A nanobody against a bacterial toxin 47 domain

The surface that this nanobody covered on its target, a Bacterial toxin 47 domain-containing protein from Gammaproteobacteria, combined a largely hydrophobic helical face with neighbouring strands and more polar loops. All structures and binding effects described here were computed, and none were measured.

Target sequence: MYLSENSNSKIDGVINETLSGKKNFTSSTTLTSDEALAAGLKFLGAGYKEIGKPGSGVYHSADGTKEFRIDSGSIGGAHAPGVPHVHFGVKNPETGKYISNNHVPYED

Starting nanobody: EVQLVESGGGLVQTGDSLRLSCAASGSIRSFAQLAWFRQAPGKQRELVARVLLVVTIEYADFAKVRFTISRDTAKQTVYLQMSSLRPEDTAVYYCAVLRLRGSYWGQGTQVTVSS

Folding the sequences together gives this model.
């Protein structure tokens, strides 16, 4: 998958704001589906795993500290921006609670 | 909604290769989780292979060496290339889009491997 320099800058920006962010916020960056996928893969790194039942759409990094979640149909959720979005999270590995939970809109 | 149609099954001999195809109607997102399952007579349906986030592939142990899953996003098609087929691979093979709130399944395609 080849992405533009502008796409890579947006992807890195989303990852960086997630790593330094606060619990529950919405990114000001809107990604395409391809950019959201690339960002998710980069954020998770090698050895990531799907959590829960097959098809959950919840993925954790190998050490369990990073989460990429694909919300199907979450347009009207409590923290949702009202549009299709993905989640980038940083979790405390001992408690499972979010340190950061970034809601990132995407559009095709 | 997505409808899935498998094709490419048939009767083959031990040692043969076969490529199964699964064509999707409707839009499948690039990050959709796609899978092949199989069900032999009298057995439970079991995972063969699946694609996570486009590039990550997981195989059942029996499939790791002999089978390859691939995807053509432009054609909205997923493939299962099977090689070195054995009689125990005889089953109905199903394509699926895996989802928490109910997966979509194809009707299946019969693969029969004779001695």
């Amino acid at each position: 998958m080849y992405l533009s320099e502008n796409s890579n800058s947006k992807i890195d920006g989303v990852i960086n704001e997630t790593l330094s962010g606060k619990k529950n916020f919405t990114s000001s960056t809107t990604l395409t589906s391809d950019e959201a996928l690339a960002a998710g893969l980069k954020f998770l790194g090698a050895g990531y795993k799907e959590i829960g039942k097959p098809g959950s759409g919840v993925y954790h990094s190998a050490d369990g500290t990073k989460e990429f979640r694909i919300d199907s149909g979450s347009i009207g959720g409590a923290h949702a921006p009202g549009v299709p979005h993905v989640h980038f999270g940083v979790k405390n590995p001992e408690t499972g609670k979010y340190i950061s939970n970034n809601h990132v809109p995407y559009e095709d | 909604e997505v409808q899935l149609v498998e094709s490419g099954g048939g009767l083959v001999q031990t040692g043969d290769s076969l490529r199964l195809s699964c064509a999707a109607s409707g839009s499948i997102r690039s990050f959709a989780q796609l899978a092949w399952f199989r069900q032999a007579p009298g057995k439970q349906r079991e995972l063969v292979a699946r694609v996570l986030l486009v590039v990550t592939i997981e195989y059942a142990d029996f499939a790791k060496v002999r089978f390859t899953i691939s995807r053509d996003t432009a054609k909205q098609t997923v493939y299962l290339q099977m090689s070195s087929l054995r009689p125990e691979d005889t089953a109905v093979y199903y394509c699926a889009v895996l989802r928490l709130r109910g997966s979509y399944w194809g009707q299946g395609t019969q693969v029969t491997v004779s001695s």

Residues are numbered sequentially along each chain, without an antibody numbering scheme. The binder's CDR1 lay near the target's L37 and Y106, CDR2 near L41 and Y48, and CDR3 along the loop containing P54 and G55. Each trial was compared with the reference, the best design up to that point, which was initially the starting nanobody.

Trial 1 combined S30->A in CDR1 with L100->D in CDR3, and predicted affinity turned out higher. Position 30 gave up its hydrogen bond to the target's D34. The new aspartate kept the leucine's backbone hydrogen bond to the target's G55, rested against S56 and hydrogen bonded to S72, although it sat near the like-charged D71. The binder's F31 also gained contact with the target's A36. This trial could not divide the credit, and both replacements entered the reference.

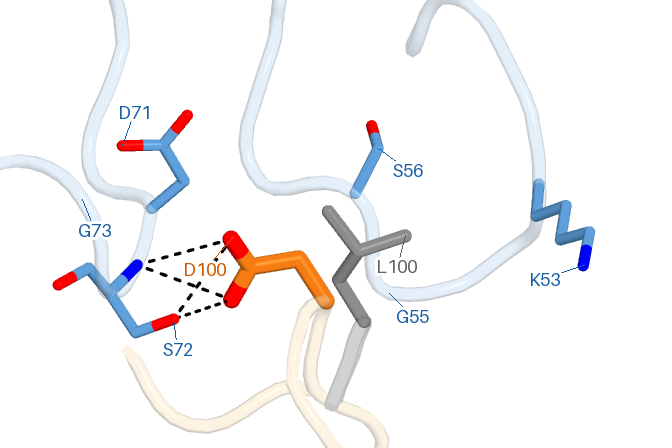
L100->D near the target's G55, S56, D71 and S72, with the old side chain gray, the new one orange and target residues blue. In every panel, a dashed line is a polar contact in that particular model; a bond that most other predictions lack is treated as absent in the text.

In trial 2, L98->T in CDR3 left the nanobody a much weaker predicted binder. The leucine had lain against the target's P54, and the variant could not be placed reliably on the target. Threonine is shorter and more polar, so it probably covered the proline ring poorly. L98 stayed.

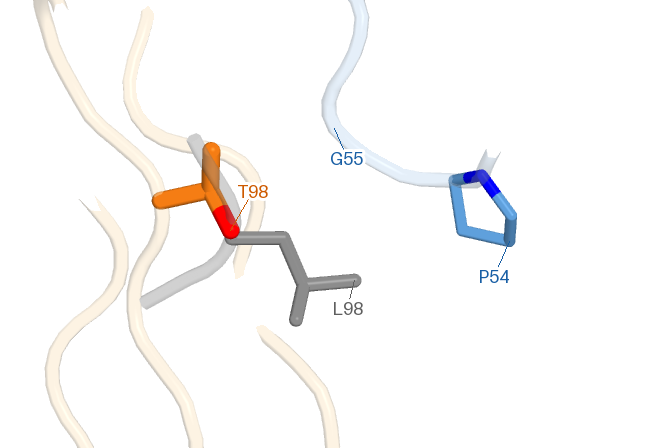
L98->T, laid onto the earlier design's pose, beside the target's P54 and G55.

With R29->W in CDR1, in trial 3, recognition of the target was predicted to improve. In the reference, the arginine had formed a salt bridge with the target's D108. Tryptophan instead lay against I70 and D71 and hydrogen bonded to Y106. A broad ring that can both bury surface and donate a hydrogen bond seemed to suit this patch better than a flexible charged chain. W29 was carried forward.

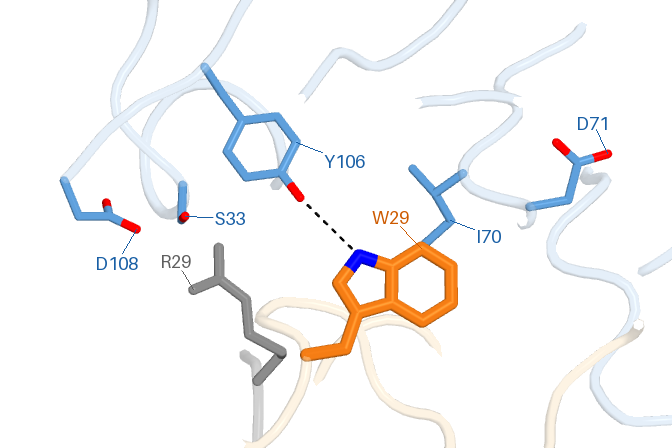
R29->W among the target's I70, D71, Y106 and D108.

In trial 4, L53->M in CDR2 appeared inconsequential for predicted binding. The leucine sat in a hydrophobic pocket formed by the target's L37, L41, Y48, Y59 and F68. Methionine, similarly nonpolar but longer, kept these partners and reached G40. Elsewhere, the binder's D100 settled against the target's S72, while W29 lost its hydrogen bond to Y106. The reference kept leucine.

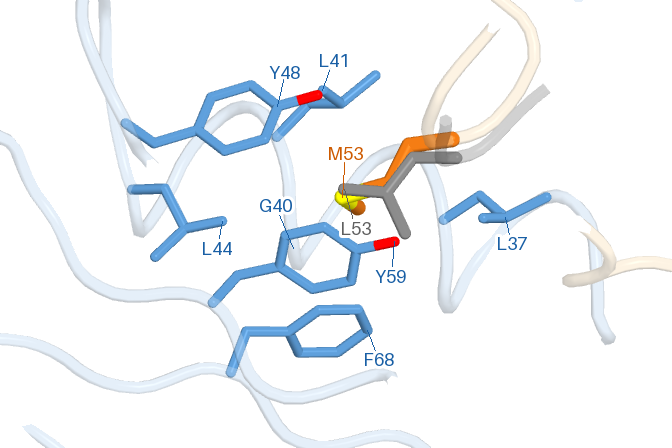
L53->M among the target's L37, G40, L41, Y48, Y59 and F68.

Following R50->D in CDR2, in trial 5, predicted affinity turned out far lower. The arginine had formed a salt bridge with the target's E50, and no reliable binding arrangement emerged without it. Aspartate would face that glutamate with another negative charge, probably turning attraction into repulsion. R50 was retained.

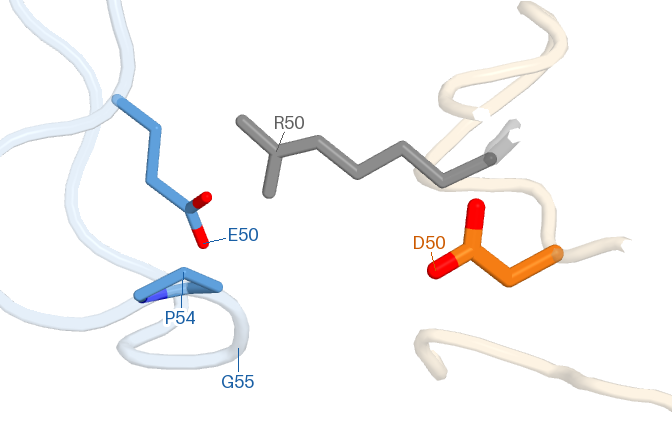
R50->D near the target's E50, P54 and G55.

Trial 6 made L52->F, V55->F and T56->M in CDR2, leaving an about equally good predicted binder. Position 52 went from grazing the target's Y48 and Y59 to resting on Y59, position 55 moved from the target's L41 to L37, and position 56 lost its hydrogen bond to Y48. The binder's Q33 gained contact with the target's G55, but in the same loop W29 lost its bond to Y106 and F31 drew away from A36 and V86. Gains and losses may have cancelled, and none of these replacements was kept.

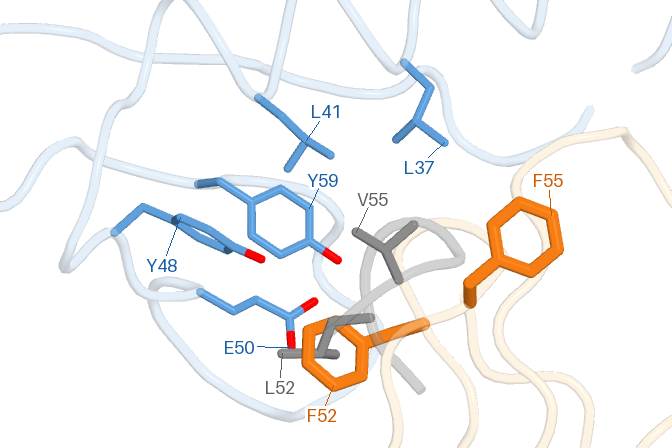
L52->F and V55->F beside the target's L37, L41, Y48 and Y59.

When trial 7 restored leucine with D100->L, recognition was predicted to deteriorate sharply. Contacts with the target's G55 and S56 survived, but the hydrogen bond to S72 disappeared, and the binder's W29 lost touch with the target's D71. Because A30 was still present, this isolated the value of the aspartate, whose polar contact apparently outweighed any repulsion from D71. D100 stayed.

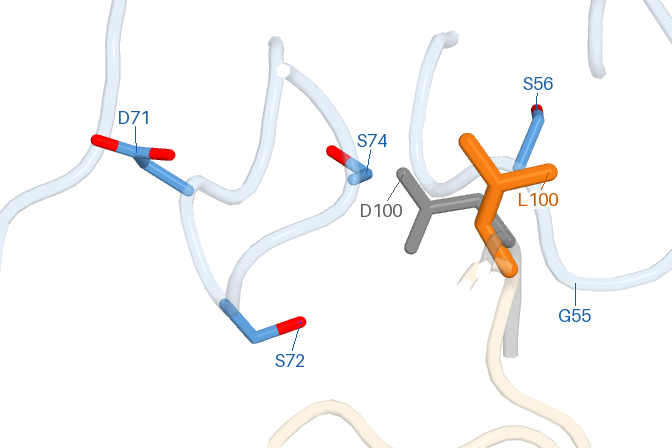
D100->L near the target's G55, S56, D71 and S72.

In trial 8, F31->L in CDR1 appeared detrimental to predicted binding. The phenylalanine had spanned the target's S33, A36, L37, I70, V86 and Y106, whereas leucine reached only L37, I70 and Y106. The binder's W29 also lost its contacts with I70, D71 and Y106, suggesting that the larger ring both filled this site and supported its neighbour. F31 was retained.

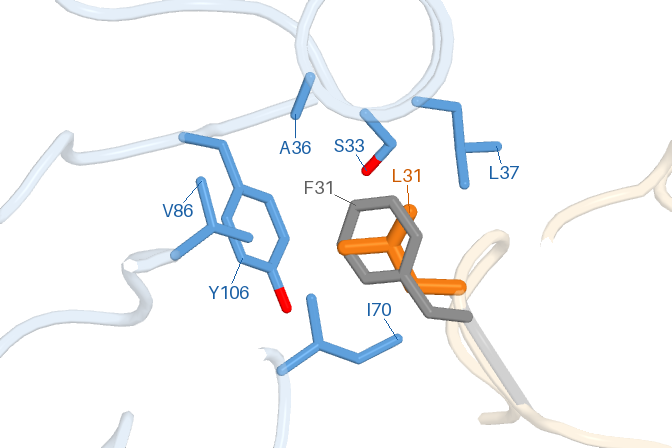
F31->L among the target's S33, A36, L37, I70, V86 and Y106.

Following L52->F alone, in trial 9, predicted affinity turned out far lower. The leucine had only brushed the target's Y48 and Y59, yet the variant had no dependable modelled position. Since the same phenylalanine was tolerated in trial 6, any room for it may have depended on the accompanying replacements. The reference kept L52.

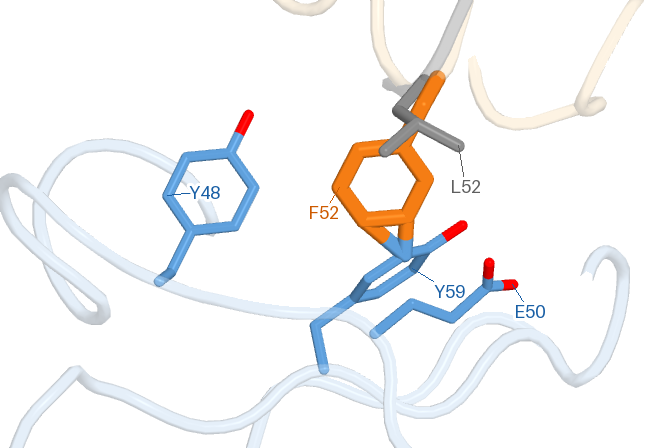
L52->F near the target's Y48, E50 and Y59.

In trial 10, R99->Q in CDR3 left the nanobody a stronger predicted binder. Both side chains made only glancing contact with the target's G55, so direct contacts did not explain the gain. The neighbouring D100 no longer sat close to the target's D71, which might have eased repulsion. Q99 joined the reference.

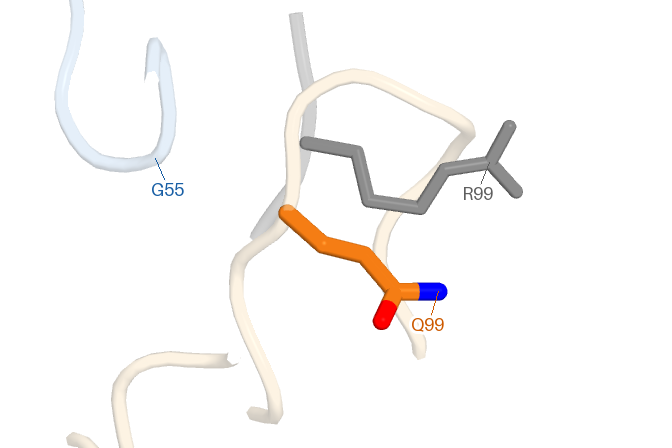
R99->Q beside the target's G55.

With L53->M made on this reference, in trial 11, recognition was predicted to deteriorate. Methionine kept the leucine's pocket contacts and added the target's G40 and L44. The binder's R50 touched the target's P54, while D100 moved back toward D71. Touching more residues did not ensure a better outcome, and the contacts gave no clear cause for the loss. Leucine stayed.

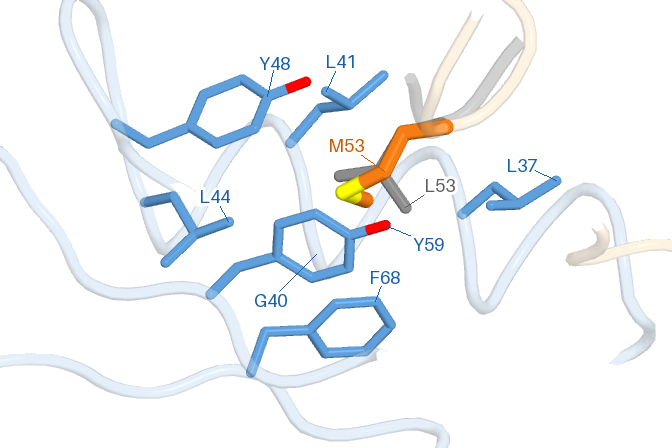
L53->M among the target's L37, G40, L41, L44, Y48 and Y59.

In trial 12, R101->S in CDR3 appeared detrimental to predicted binding. The arginine had lain against the target's S72 and hydrogen bonded to its backbone, while the short serine hardly reached it. Again the binder's R50 touched the target's P54 and D100 approached D71. The lost hydrogen bond may have mattered in this setting, and R101 was kept.

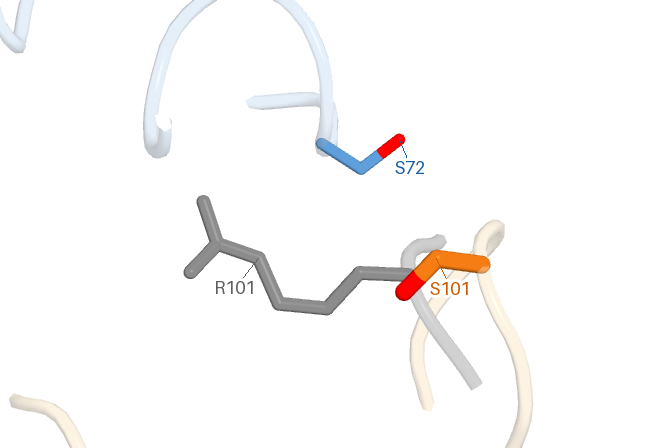
R101->S beside the target's S72.

Following F31->K and L53->M together, in trial 13, predicted affinity turned out lower. Lysine hydrogen bonded to the target's S33, formed salt bridges with D34 and D108 and still touched L37, but abandoned A36, I70, V86 and Y106. Methionine again added G40 to its pocket. The binder shifted, bringing its I28 against the target's S33, L37 and Y106. The salt bridges probably could not replace the aromatic packing, though methionine may have shared the blame. Neither was kept.

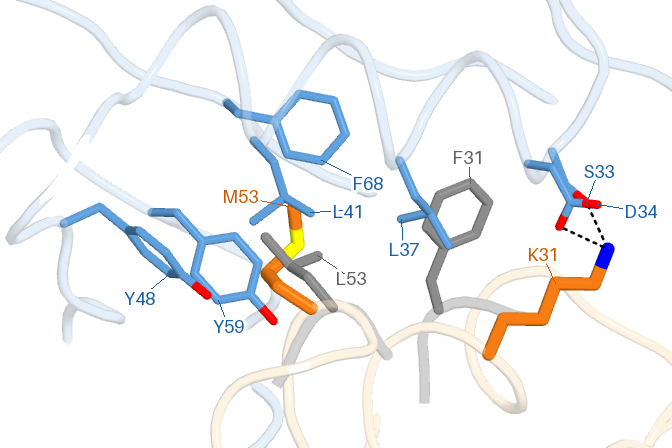
F31->K and L53->M near the target's S33, D34, L37, L41, Y48 and Y59.

In trial 14, S103->D in CDR3 left the nanobody a weaker predicted binder. Neither side chain made lasting contact with the target, so any effect was presumably indirect, perhaps through the loop's charge or shape. The binder's D100 again lay near the target's D71. S103 stayed.

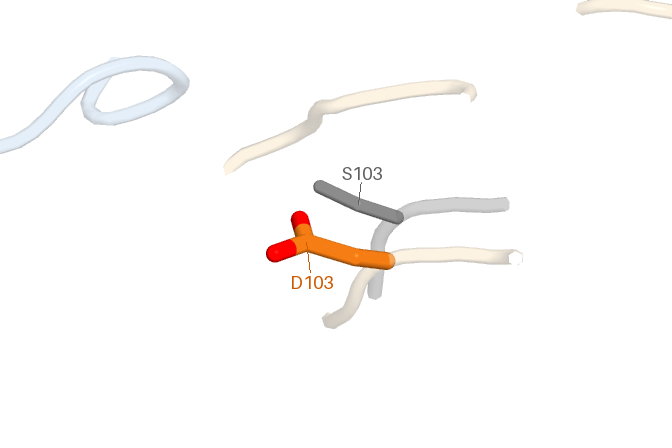
S103->D, with no target residue close enough to be drawn.

When trial 15 repeated D100->L, now beside Q99, recognition was predicted to deteriorate. Leucine rested on the target's D71 but lost both the backbone hydrogen bond to G55 and the hydrogen bond to S72. As in trial 7, this site seemed to prefer a side chain that could accept a hydrogen bond. D100 was retained.

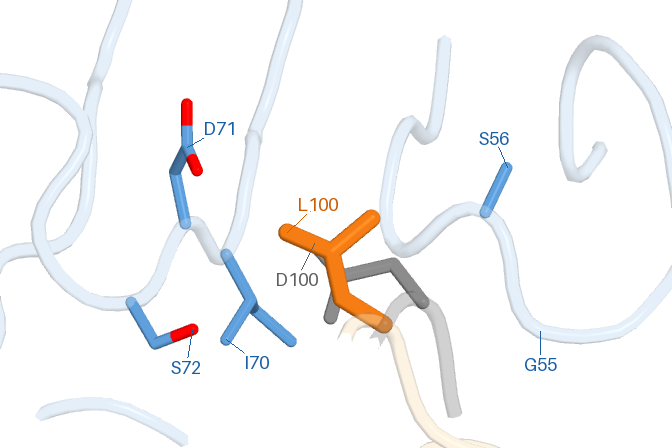
D100->L near the target's G55, S56, I70, D71 and S72.

In trial 16, L53->M, V54->A and R101->S together appeared beneficial to predicted binding. Methionine added the target's G40 to its pocket contacts, alanine largely withdrew from L37, and serine gave up the hydrogen bond to S72, only skimming that residue and I75. The binder's D100 was near the target's D71 again, so that proximity was no sure sign of a loss. Neither M53 nor S101 had helped alone. The smaller A54 may have let the methionine settle, but it was never tested separately, and the contacts did not explain the gain. All three were carried forward.

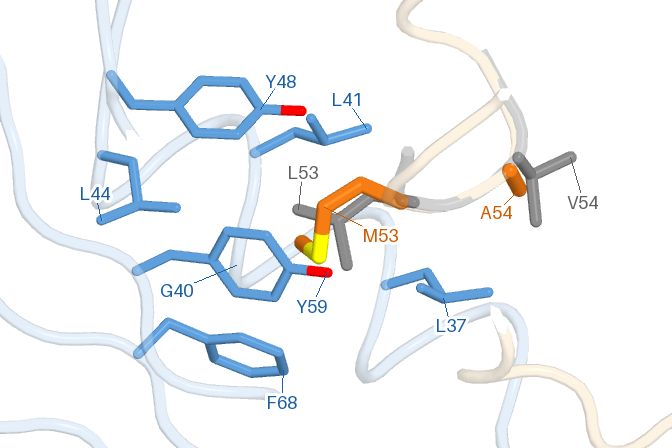
L53->M and V54->A near the target's L37, G40, L41, Y48, Y59 and F68.

This was the best design overall, with a confidently modelled interface and much better predicted binding than the start. It carried R29->W, S30->A, L53->M, V54->A, R99->Q, L100->D and R101->S.

Final nanobody: EVQLVESGGGLVQTGDSLRLSCAASGSIWAFAQLAWFRQAPGKQRELVARVLMAVTIEYADFAKVRFTISRDTAKQTVYLQMSSLRPEDTAVYYCAVLQDSGSYWGQGTQVTVSS

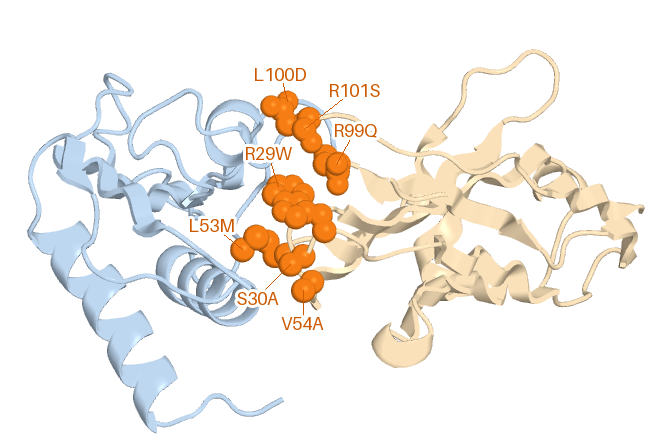
The whole final complex, with the target pale blue, the binder pale orange and side chains that differ from the start as orange spheres.

For this target, the predictions favored aromatic side chains at binder positions 29 and 31, covering the target's I70 and Y106, and a flexible hydrophobic residue at 53 in the pocket lined by L37, L41, Y48, Y59 and F68. Methionine there came out ahead only alongside A54 and S101. They also favored arginine at 50 opposite the target's E50, leucine at 98 on P54, aspartate at 100 hydrogen bonding to S72, and glutamine over arginine at 99. The binder's Q33 and T56 supplied further hydrogen bonds, to the target's E50 and Y48 respectively, though neither was tested alone. The predictions argued against acidic residues at 50 or 103, threonine at 98, leucine at 100, a smaller or charged residue at 31, and phenylalanine at 52 or serine at 101 as lone replacements.